Fitting a Helical Minibinder to a Bacterial SET Domain-Containing Protein

A surface that mixes hydrophobic and charged side chains poses a double problem: a binder must bury the nonpolar groups without stranding polar ones away from water or a partner. The target here, a bacterial SET domain-containing protein, presents such a surface to two helices of a 91-residue minibinder.

Target sequence: MYAVETIEPGEIVEAHEEQPHVLVSESHVRQNWNAEQQRWFSEYAYPLTDEIFVSWSQDPEHWKPINHSCDPNSWLEGLNLVARRQIRAGEEITIDYGTFYNELMADFACACDSPECRMTIRGTDYMEPFMERYGDHVSDYVRTRRLLVRSQAVM

Starting binder sequence: QNEVSVYIDLKEIFEESLEDLKEEFEEAKKLAEKNPERALPLLKIIYFEAKEQIIAIKFLGNEEFDEIEEEFEELKEEVEEVIEEVEEELQ

In silico complex, binder last:
């Protein structure tokens, strides 16, 4: 996904309401989807709860993926994607997948040019201390899990 | 049709989650009478899990789920009240 016009910090890049969503349960996917569909789930779905996931259309004409960066120009504000910093026309829109992924999502290699590149992106990144850089600009799922983990760690 | 099948599964998932959380809440309330220090983290987990269900239902945006969303909201509010009582007791 690439910016058509310059987007200023805090402006909406993509509103939640603009794309059709399908919710699926992890158990439904595990029990009813074939191996190719389950790989697709691990690569392109994301959690709302431990059981309930957003599943995107498998038709590439109806879905334009937002790619990962370890130094993203966009991040979450509620359910909306907003500019984290100025995004110039023609620049690729990026998000850190650690802000919404969990353990069921497939690991992948990152070769972004950022000095902060962690090289391997993992479904467990949401638990890492470096995620503090994003503050509340994570999914509600990730925010809750980080609060629970940090509450236990203080003990 | 995919949407119908997935939709039926979600309703059952939400209903089961609600029943499970209600049972957990009753157990945590009983524990709070004897050991409020141990009960508090369990109550907080129940609170956050109820909140997650509400968010998932709002994400779905379907009026058919309004009744169960209201049940999760009521549970979340009841759990929050008990959390506040337990926190006062521990101060």
């Amino acid at each position: 996904m690439y910016a058509v016009e310059t987007i200023e910090p805090g402006e909406i890049v993509e509103a939640h309401e603009e794309q059709p969503h399908v919710l699926v349960s992890e158990s439904h996917v595990r029990q009813n989807w074939n191996a190719e569909q389950q790989r697709w789930f691990s690569e392109y779905a994301y959690p709302l709860t431990d059981e309930i996931f957003v599943s995107w259309s498998q038709d590439p004409e109806h879905w334009k993926p937002i790619n990962h960066s370890c130094d993203p120009n966009s991040w979450l504000e509620g359910l909306n994607l907003v500019a984290r910093r100025q995004i110039r026309a023609g620049e690729e829109i990026t998000i850190d997948y650690g802000t919404f992924y969990n353990e069921l999502m497939a690991d992948f290699a990152c070769a972004c040019d950022s000095p902060e590149c962690r090289m391997t992106i993992r479904g467990t990144d949401y638990m890492e201390p470096f995620m503090e850089r994003y503050g509340d600009h994570v999914s509600d799922y990730v925010r809750t899990r980080r609060l629970l983990v940090r509450s236990q760690a203080v003990m | 049709q995919n949407e119908v099948s997935v939709y039926i599964d979600l309703k059952e998932i939400f209903e089961e989650s609600l029943e499970d959380l209600k049972e957990e809440f009753e157990e945590a309330k009983k524990l709070a009478e004897k050991n409020p220090e141990r009960a508090l983290p369990l109550l907080k987990i129940i609170y956050f899990e109820a909140k997650e269900q509400i968010i998932a239902i709002k994400f779905l945006g379907n009026e058919e789920f309004d009744e169960i969303e209201e049940e999760f909201e009521e549970l979340k509010e009841e759990v929050e009240e008990v959390i506040e009582e337990v926190e006062e007791e521990l101060q």

All structures and outcomes below come from a structure prediction model rather than measurement, and real binding may differ.

Candidate 1. Phe14Ile replaces a ring on binder helix 1 that rests against target Ile52. Relative to the starting design, it is predicted to make a better binder. Ile14 keeps that contact, while binder Leu10 gains target Val24 and Ser25, and binder Val6 gains target His28. The smaller side chain probably lets the helix settle closer. The replacement is carried forward.

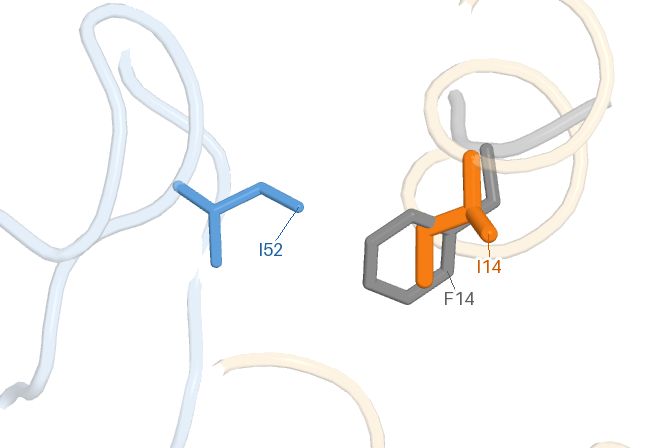
Phe14Ile beside target Ile52, with the old side chain gray, the new one orange and target residues blue. Here and below, any dashes link polar atoms that lie close in one sampled model; the description keeps to bonds found in a majority of the models.

Candidate 2. Lys22Glu reverses the charge at a helix 1 position with no lasting target contact. Predicted affinity stays about level with the best design so far. Glutamate finds no partner either, which probably explains the indifference, and lysine is retained.

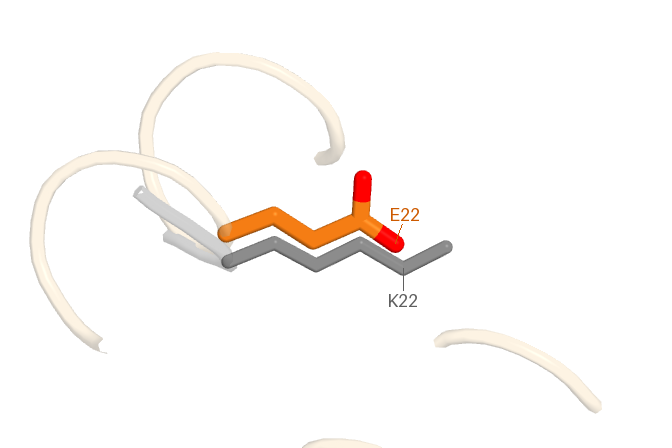
Lys22Glu, with no target residue near enough to draw.

Candidate 3. Gln1His alters the binder's first residue, which grazes target Trp33. With histidine in place, modelled binding is about the same as for the best design so far. His1 makes no steady contact, suggesting that the original touch contributes little. Gln1 stays.

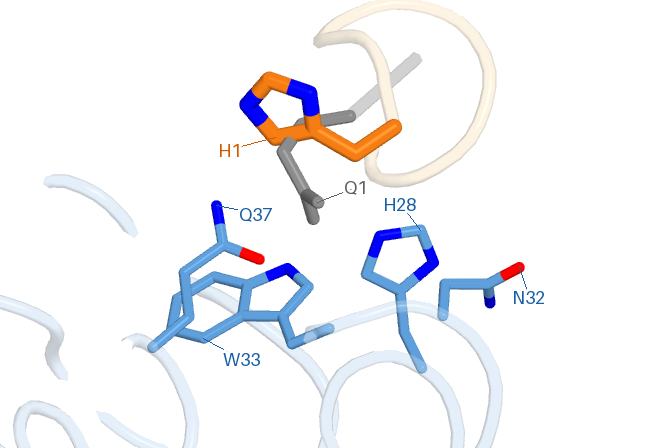
Gln1His near target His28, Asn32, Trp33 and Gln37.

Candidate 4. Ile13Arg and Glu52Phe arrive together. On helix 1, Ile13 lies against target Glu51 and Ile52; on helix 2, Glu52 forms a hydrogen bond to target Thr144 and a salt bridge to target Arg145. Here the pair sharply lowers predicted binding, and the binder cannot be placed reliably. Added bulk or lost polar bonds could be responsible, but neither replacement can be blamed alone. Both are dropped.

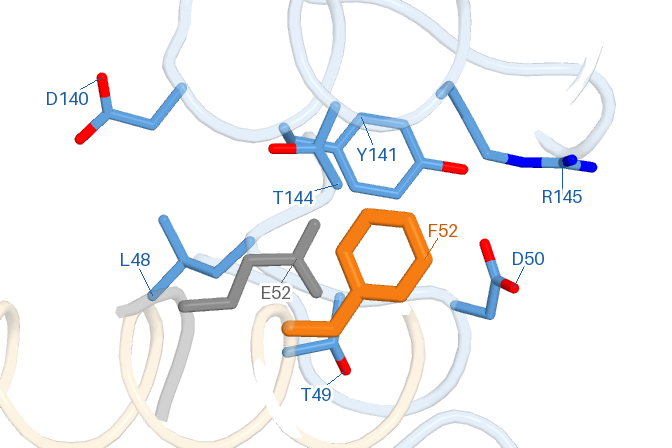
Glu52Phe among target Leu48, Thr49, Asp50, Asp140, Tyr141, Thr144 and Arg145.

Candidate 5. Lys51Asp changes a helix 2 lysine that pairs with target Asp140 but also lies near the positive target Arg143. Following this replacement, the complex shows severely impaired computed binding, with no dependable pose. A carboxylate facing target Asp140 plausibly turns attraction into repulsion, and aspartate also suits helices poorly. It is discarded.

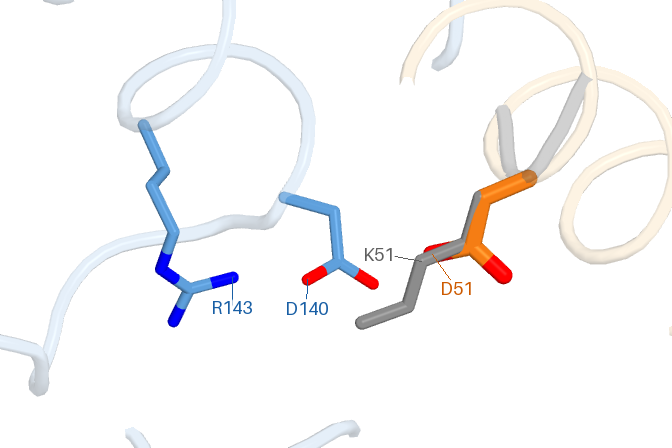
Lys51Asp laid onto the earlier design's pose, beside target Asp140 and Arg143.

Candidate 6. Leu60Arg replaces a helix 2 leucine packed against target Leu23. Against the best design so far, it is predicted to give a poorer binder. Arginine only brushes that leucine, and binder Ile13 loses target Ile52, although binder Asp9 gains a hydrogen bond to target His28. A charged side chain probably covers this nonpolar spot less well, so Leu60 stays.

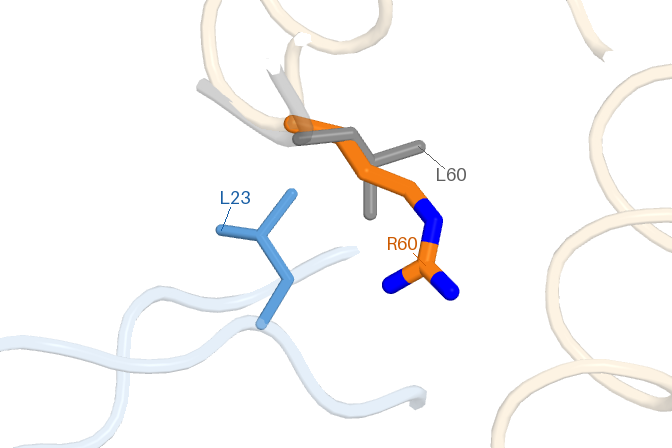
Leu60Arg beside target Leu23.

Candidate 7. Ala56Leu enlarges a helix 2 side chain that sits against target Leu48 and Ile52. Predicted affinity is diminished. Leu56 adds target Thr49, but the binder shifts: helix 2 gains contacts at target Leu148, Ser151 and Gln152, while helix 1 loses contacts at target Leu23, Val24 and His28. The extra bulk appears to lever the binder out of position, and alanine is kept.

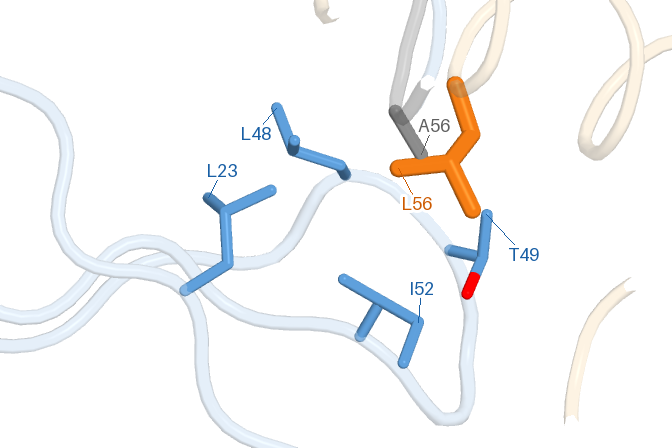
Ala56Leu among target Leu23, Leu48, Thr49 and Ile52.

Candidate 8. Leu10Asp changes the helix 1 residue touching target Leu23, Val24, Ser25 and Ile52. With aspartate in place, expected binding is far weaker than for the best design so far, and no trustworthy pose emerges. Burying a charge in this largely hydrophobic patch is probably too costly. Leu10 remains.

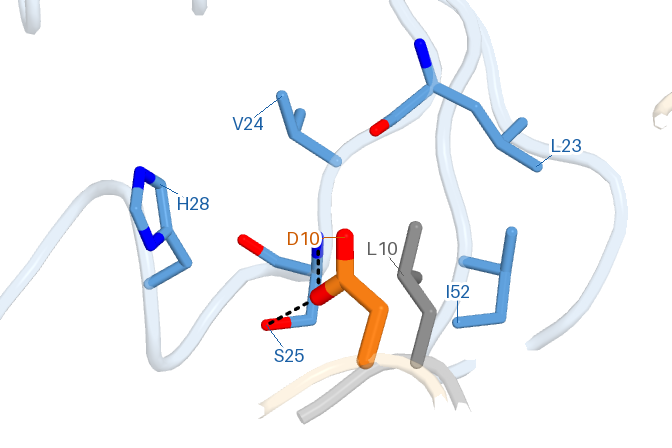
Leu10Asp among target Leu23, Val24, Ser25, His28 and Ile52.

Candidate 9. Asn2Glu replaces a residue at the start of helix 1 that only skims target His28. Here the replacement raises predicted binding. Glu2 forms hydrogen bonds to target His28 and Trp33, presumably because its longer side chain brings an acceptor within reach of both ring NH groups. It joins Ile14 in the best design so far.

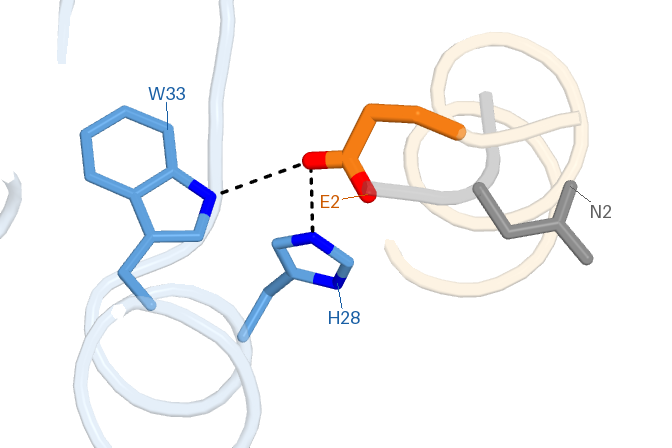
Asn2Glu beside target His28 and Trp33.

Candidate 10. Ala56Met puts a long, flexible side chain where alanine meets target Leu48 and Ile52. Following this replacement, modelled binding is greatly impaired and the binder's placement becomes uncertain. Together with the leucine result, this suggests that space is limited even for a flexible hydrophobic group. Ala56 stays.

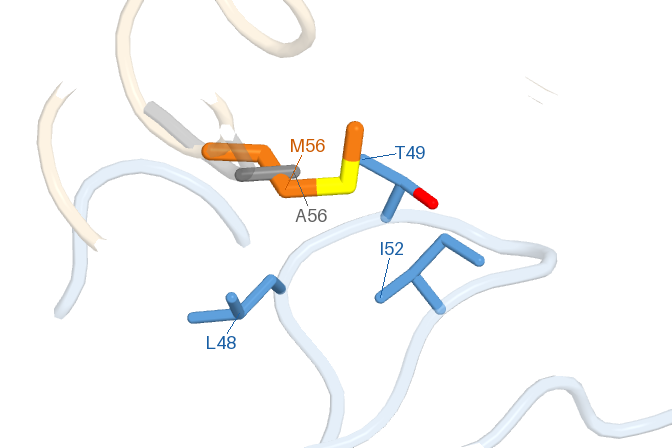
Ala56Met near target Leu48, Thr49 and Ile52.

Candidate 11. Leu10Gln substitutes a neutral amide for the leucine covering target Leu23, Val24, Ser25 and Ile52. Against the best design so far, it is predicted to leave a much poorer binder, without a reliable pose. Since glutamate and aspartate both fare badly, the likely problem is polarity and lost hydrophobic packing rather than charge alone. Leucine is kept.

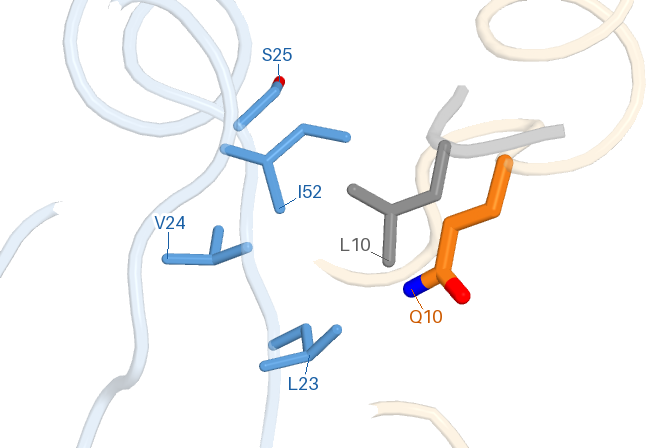
Leu10Gln laid onto the earlier design's pose, with target Leu23, Val24, Ser25 and Ile52.

Candidate 12. Phe48Ile removes a helix 2 ring lying on target Thr144 and Leu147. Computed affinity falls below that of the best design so far. Ile48 touches target Thr144 and Leu148, and binder Ala56 loses target Leu48. The broad ring probably covers the target helix better, and it is retained.

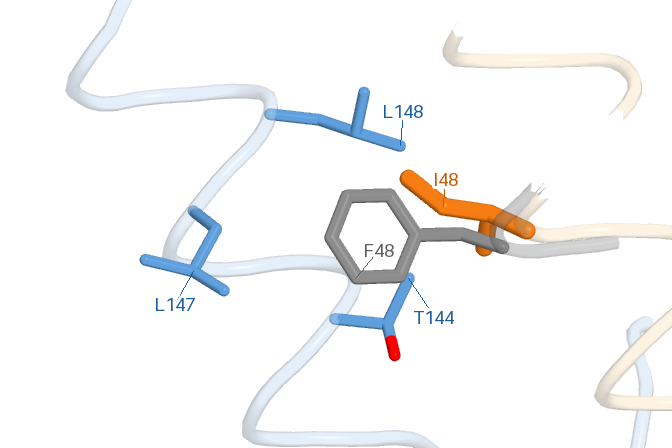
Phe48Ile beside target Thr144, Leu147 and Leu148.

Candidate 13. Ile14Phe restores the original residue where isoleucine meets target Ile52. With the ring back, predicted binding is weaker. That contact persists, but binder Leu10 loses target Val24 and Ser25. This mirrors candidate 1 and supports the inference that size here affects how helix 1 sits. Ile14 stays.

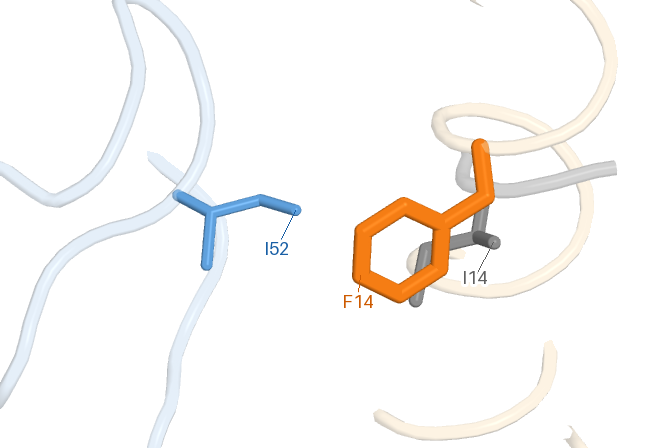
Ile14Phe beside target Ile52.

Candidate 14. Ile13Ser and Lys51Ile change both helices. Binder Ile13 rests on target Glu51 and Ile52, while binder Lys51 now lies near target Arg143 without its earlier salt bridge. Here the pair raises predicted binding. Ser13 lightly touches target Ser25, Glu51 and Ile52, and Ile51 grazes target Thr144. Binder Pro41 gains a backbone hydrogen bond to target Gln152, and binder Asp9 and Phe48 gain packing against target His28 and Leu148, respectively. Binder Leu10 loses target Val24 and Ser25, so those contacts seem dispensable. Relief of charge repulsion or a reseating of the helices may help, but the two contributions cannot be separated. Both replacements are carried forward.

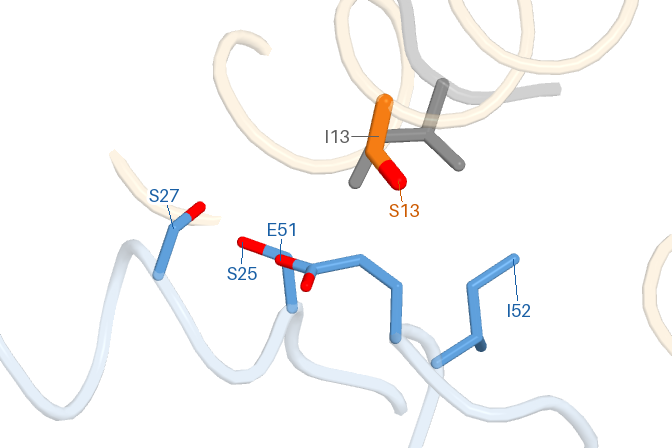
Ile13Ser near target Ser25, Ser27, Glu51 and Ile52.

Candidate 15. Glu52Leu replaces a glutamate that lies against target Tyr141 and Thr144 and pairs with target Arg145. Following this replacement, computed binding is essentially unchanged. Leu52 contacts target Asp140, Tyr141 and Thr144, and binder Pro41 loses its hydrogen bond. Binder Glu49 takes over the salt bridge, which may compensate, although it also approaches the negative target Asp50. Glu52 is retained.

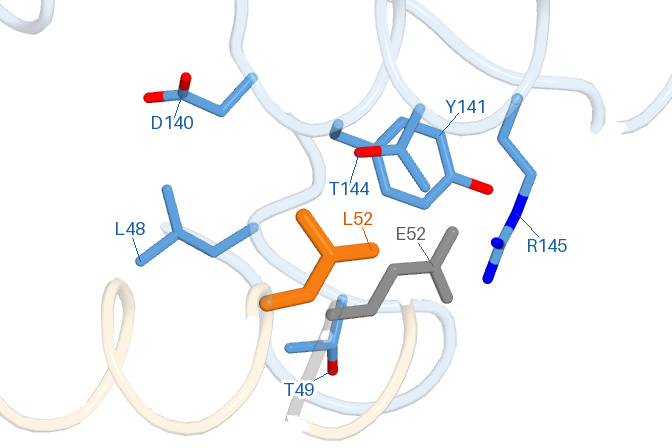
Glu52Leu among target Leu48, Thr49, Asp140, Tyr141, Thr144 and Arg145.

Candidate 16. Glu49Leu removes a helix 2 charge that just reaches target Arg145. Against the best design so far, it is predicted to give a far poorer binder. Leu49 still grazes the arginine, binder Glu52 gains target Thr49, and binder Pro41 loses its hydrogen bond. These contacts do not explain so large a drop, though lost electrostatic attraction may contribute. Glu49 stays.

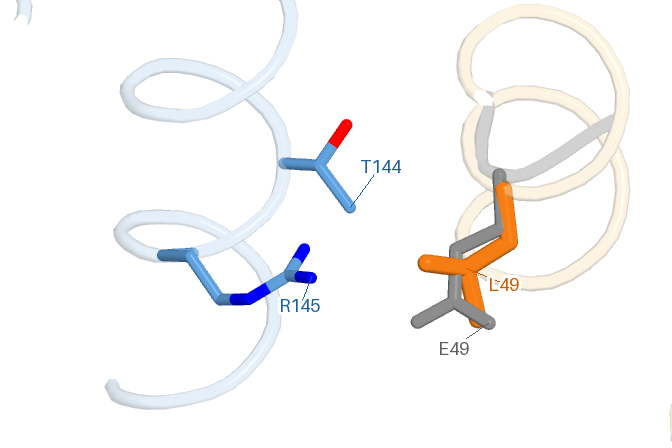
Glu49Leu with the old binder laid onto the new pose, beside target Thr144 and Arg145.

The best design overall is candidate 14, which carries Asn2Glu, Ile13Ser, Phe14Ile and Lys51Ile. It is predicted to bind far better than the starting design, and its interface is modelled with confidence.

Final binder sequence: QEEVSVYIDLKESIEESLEDLKEEFEEAKKLAEKNPERALPLLKIIYFEAIEQIIAIKFLGNEEFDEIEEEFEELKEEVEEVIEEVEEELQ

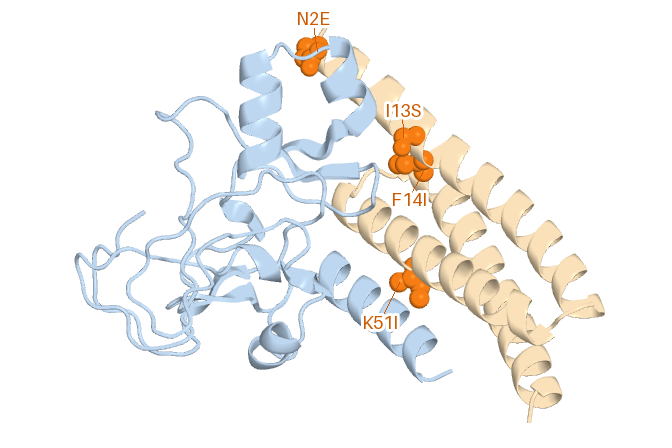
The final complex, with the target pale blue, the binder pale orange and side chains that differ from the start as orange spheres.

On binder helix 1, the predictions favor hydrophobic Leu10 and compact Ile14 against target Ile52, with Glu2 accepting hydrogen bonds from target His28 and Trp33. On helix 2, they favor aromatic Phe48 along target Thr144, Leu147 and Leu148, small Ala56 against target Leu48 and Ile52, and nonpolar Leu60 on target Leu23. Binder Phe59 occupies a largely hydrophobic pocket, although no candidate tests it.

Near target Arg145, the predictions favor keeping binder Glu49, while binder position 52 accepts glutamate or leucine. Binder Ser13 and Ile51 are supported only as a pair. The binder replacements to avoid are polar residues at 10, phenylalanine at 14, isoleucine at 48, leucine at 49, aspartate at 51, bulk at 56, arginine at 60, and Arg13 combined with Phe52.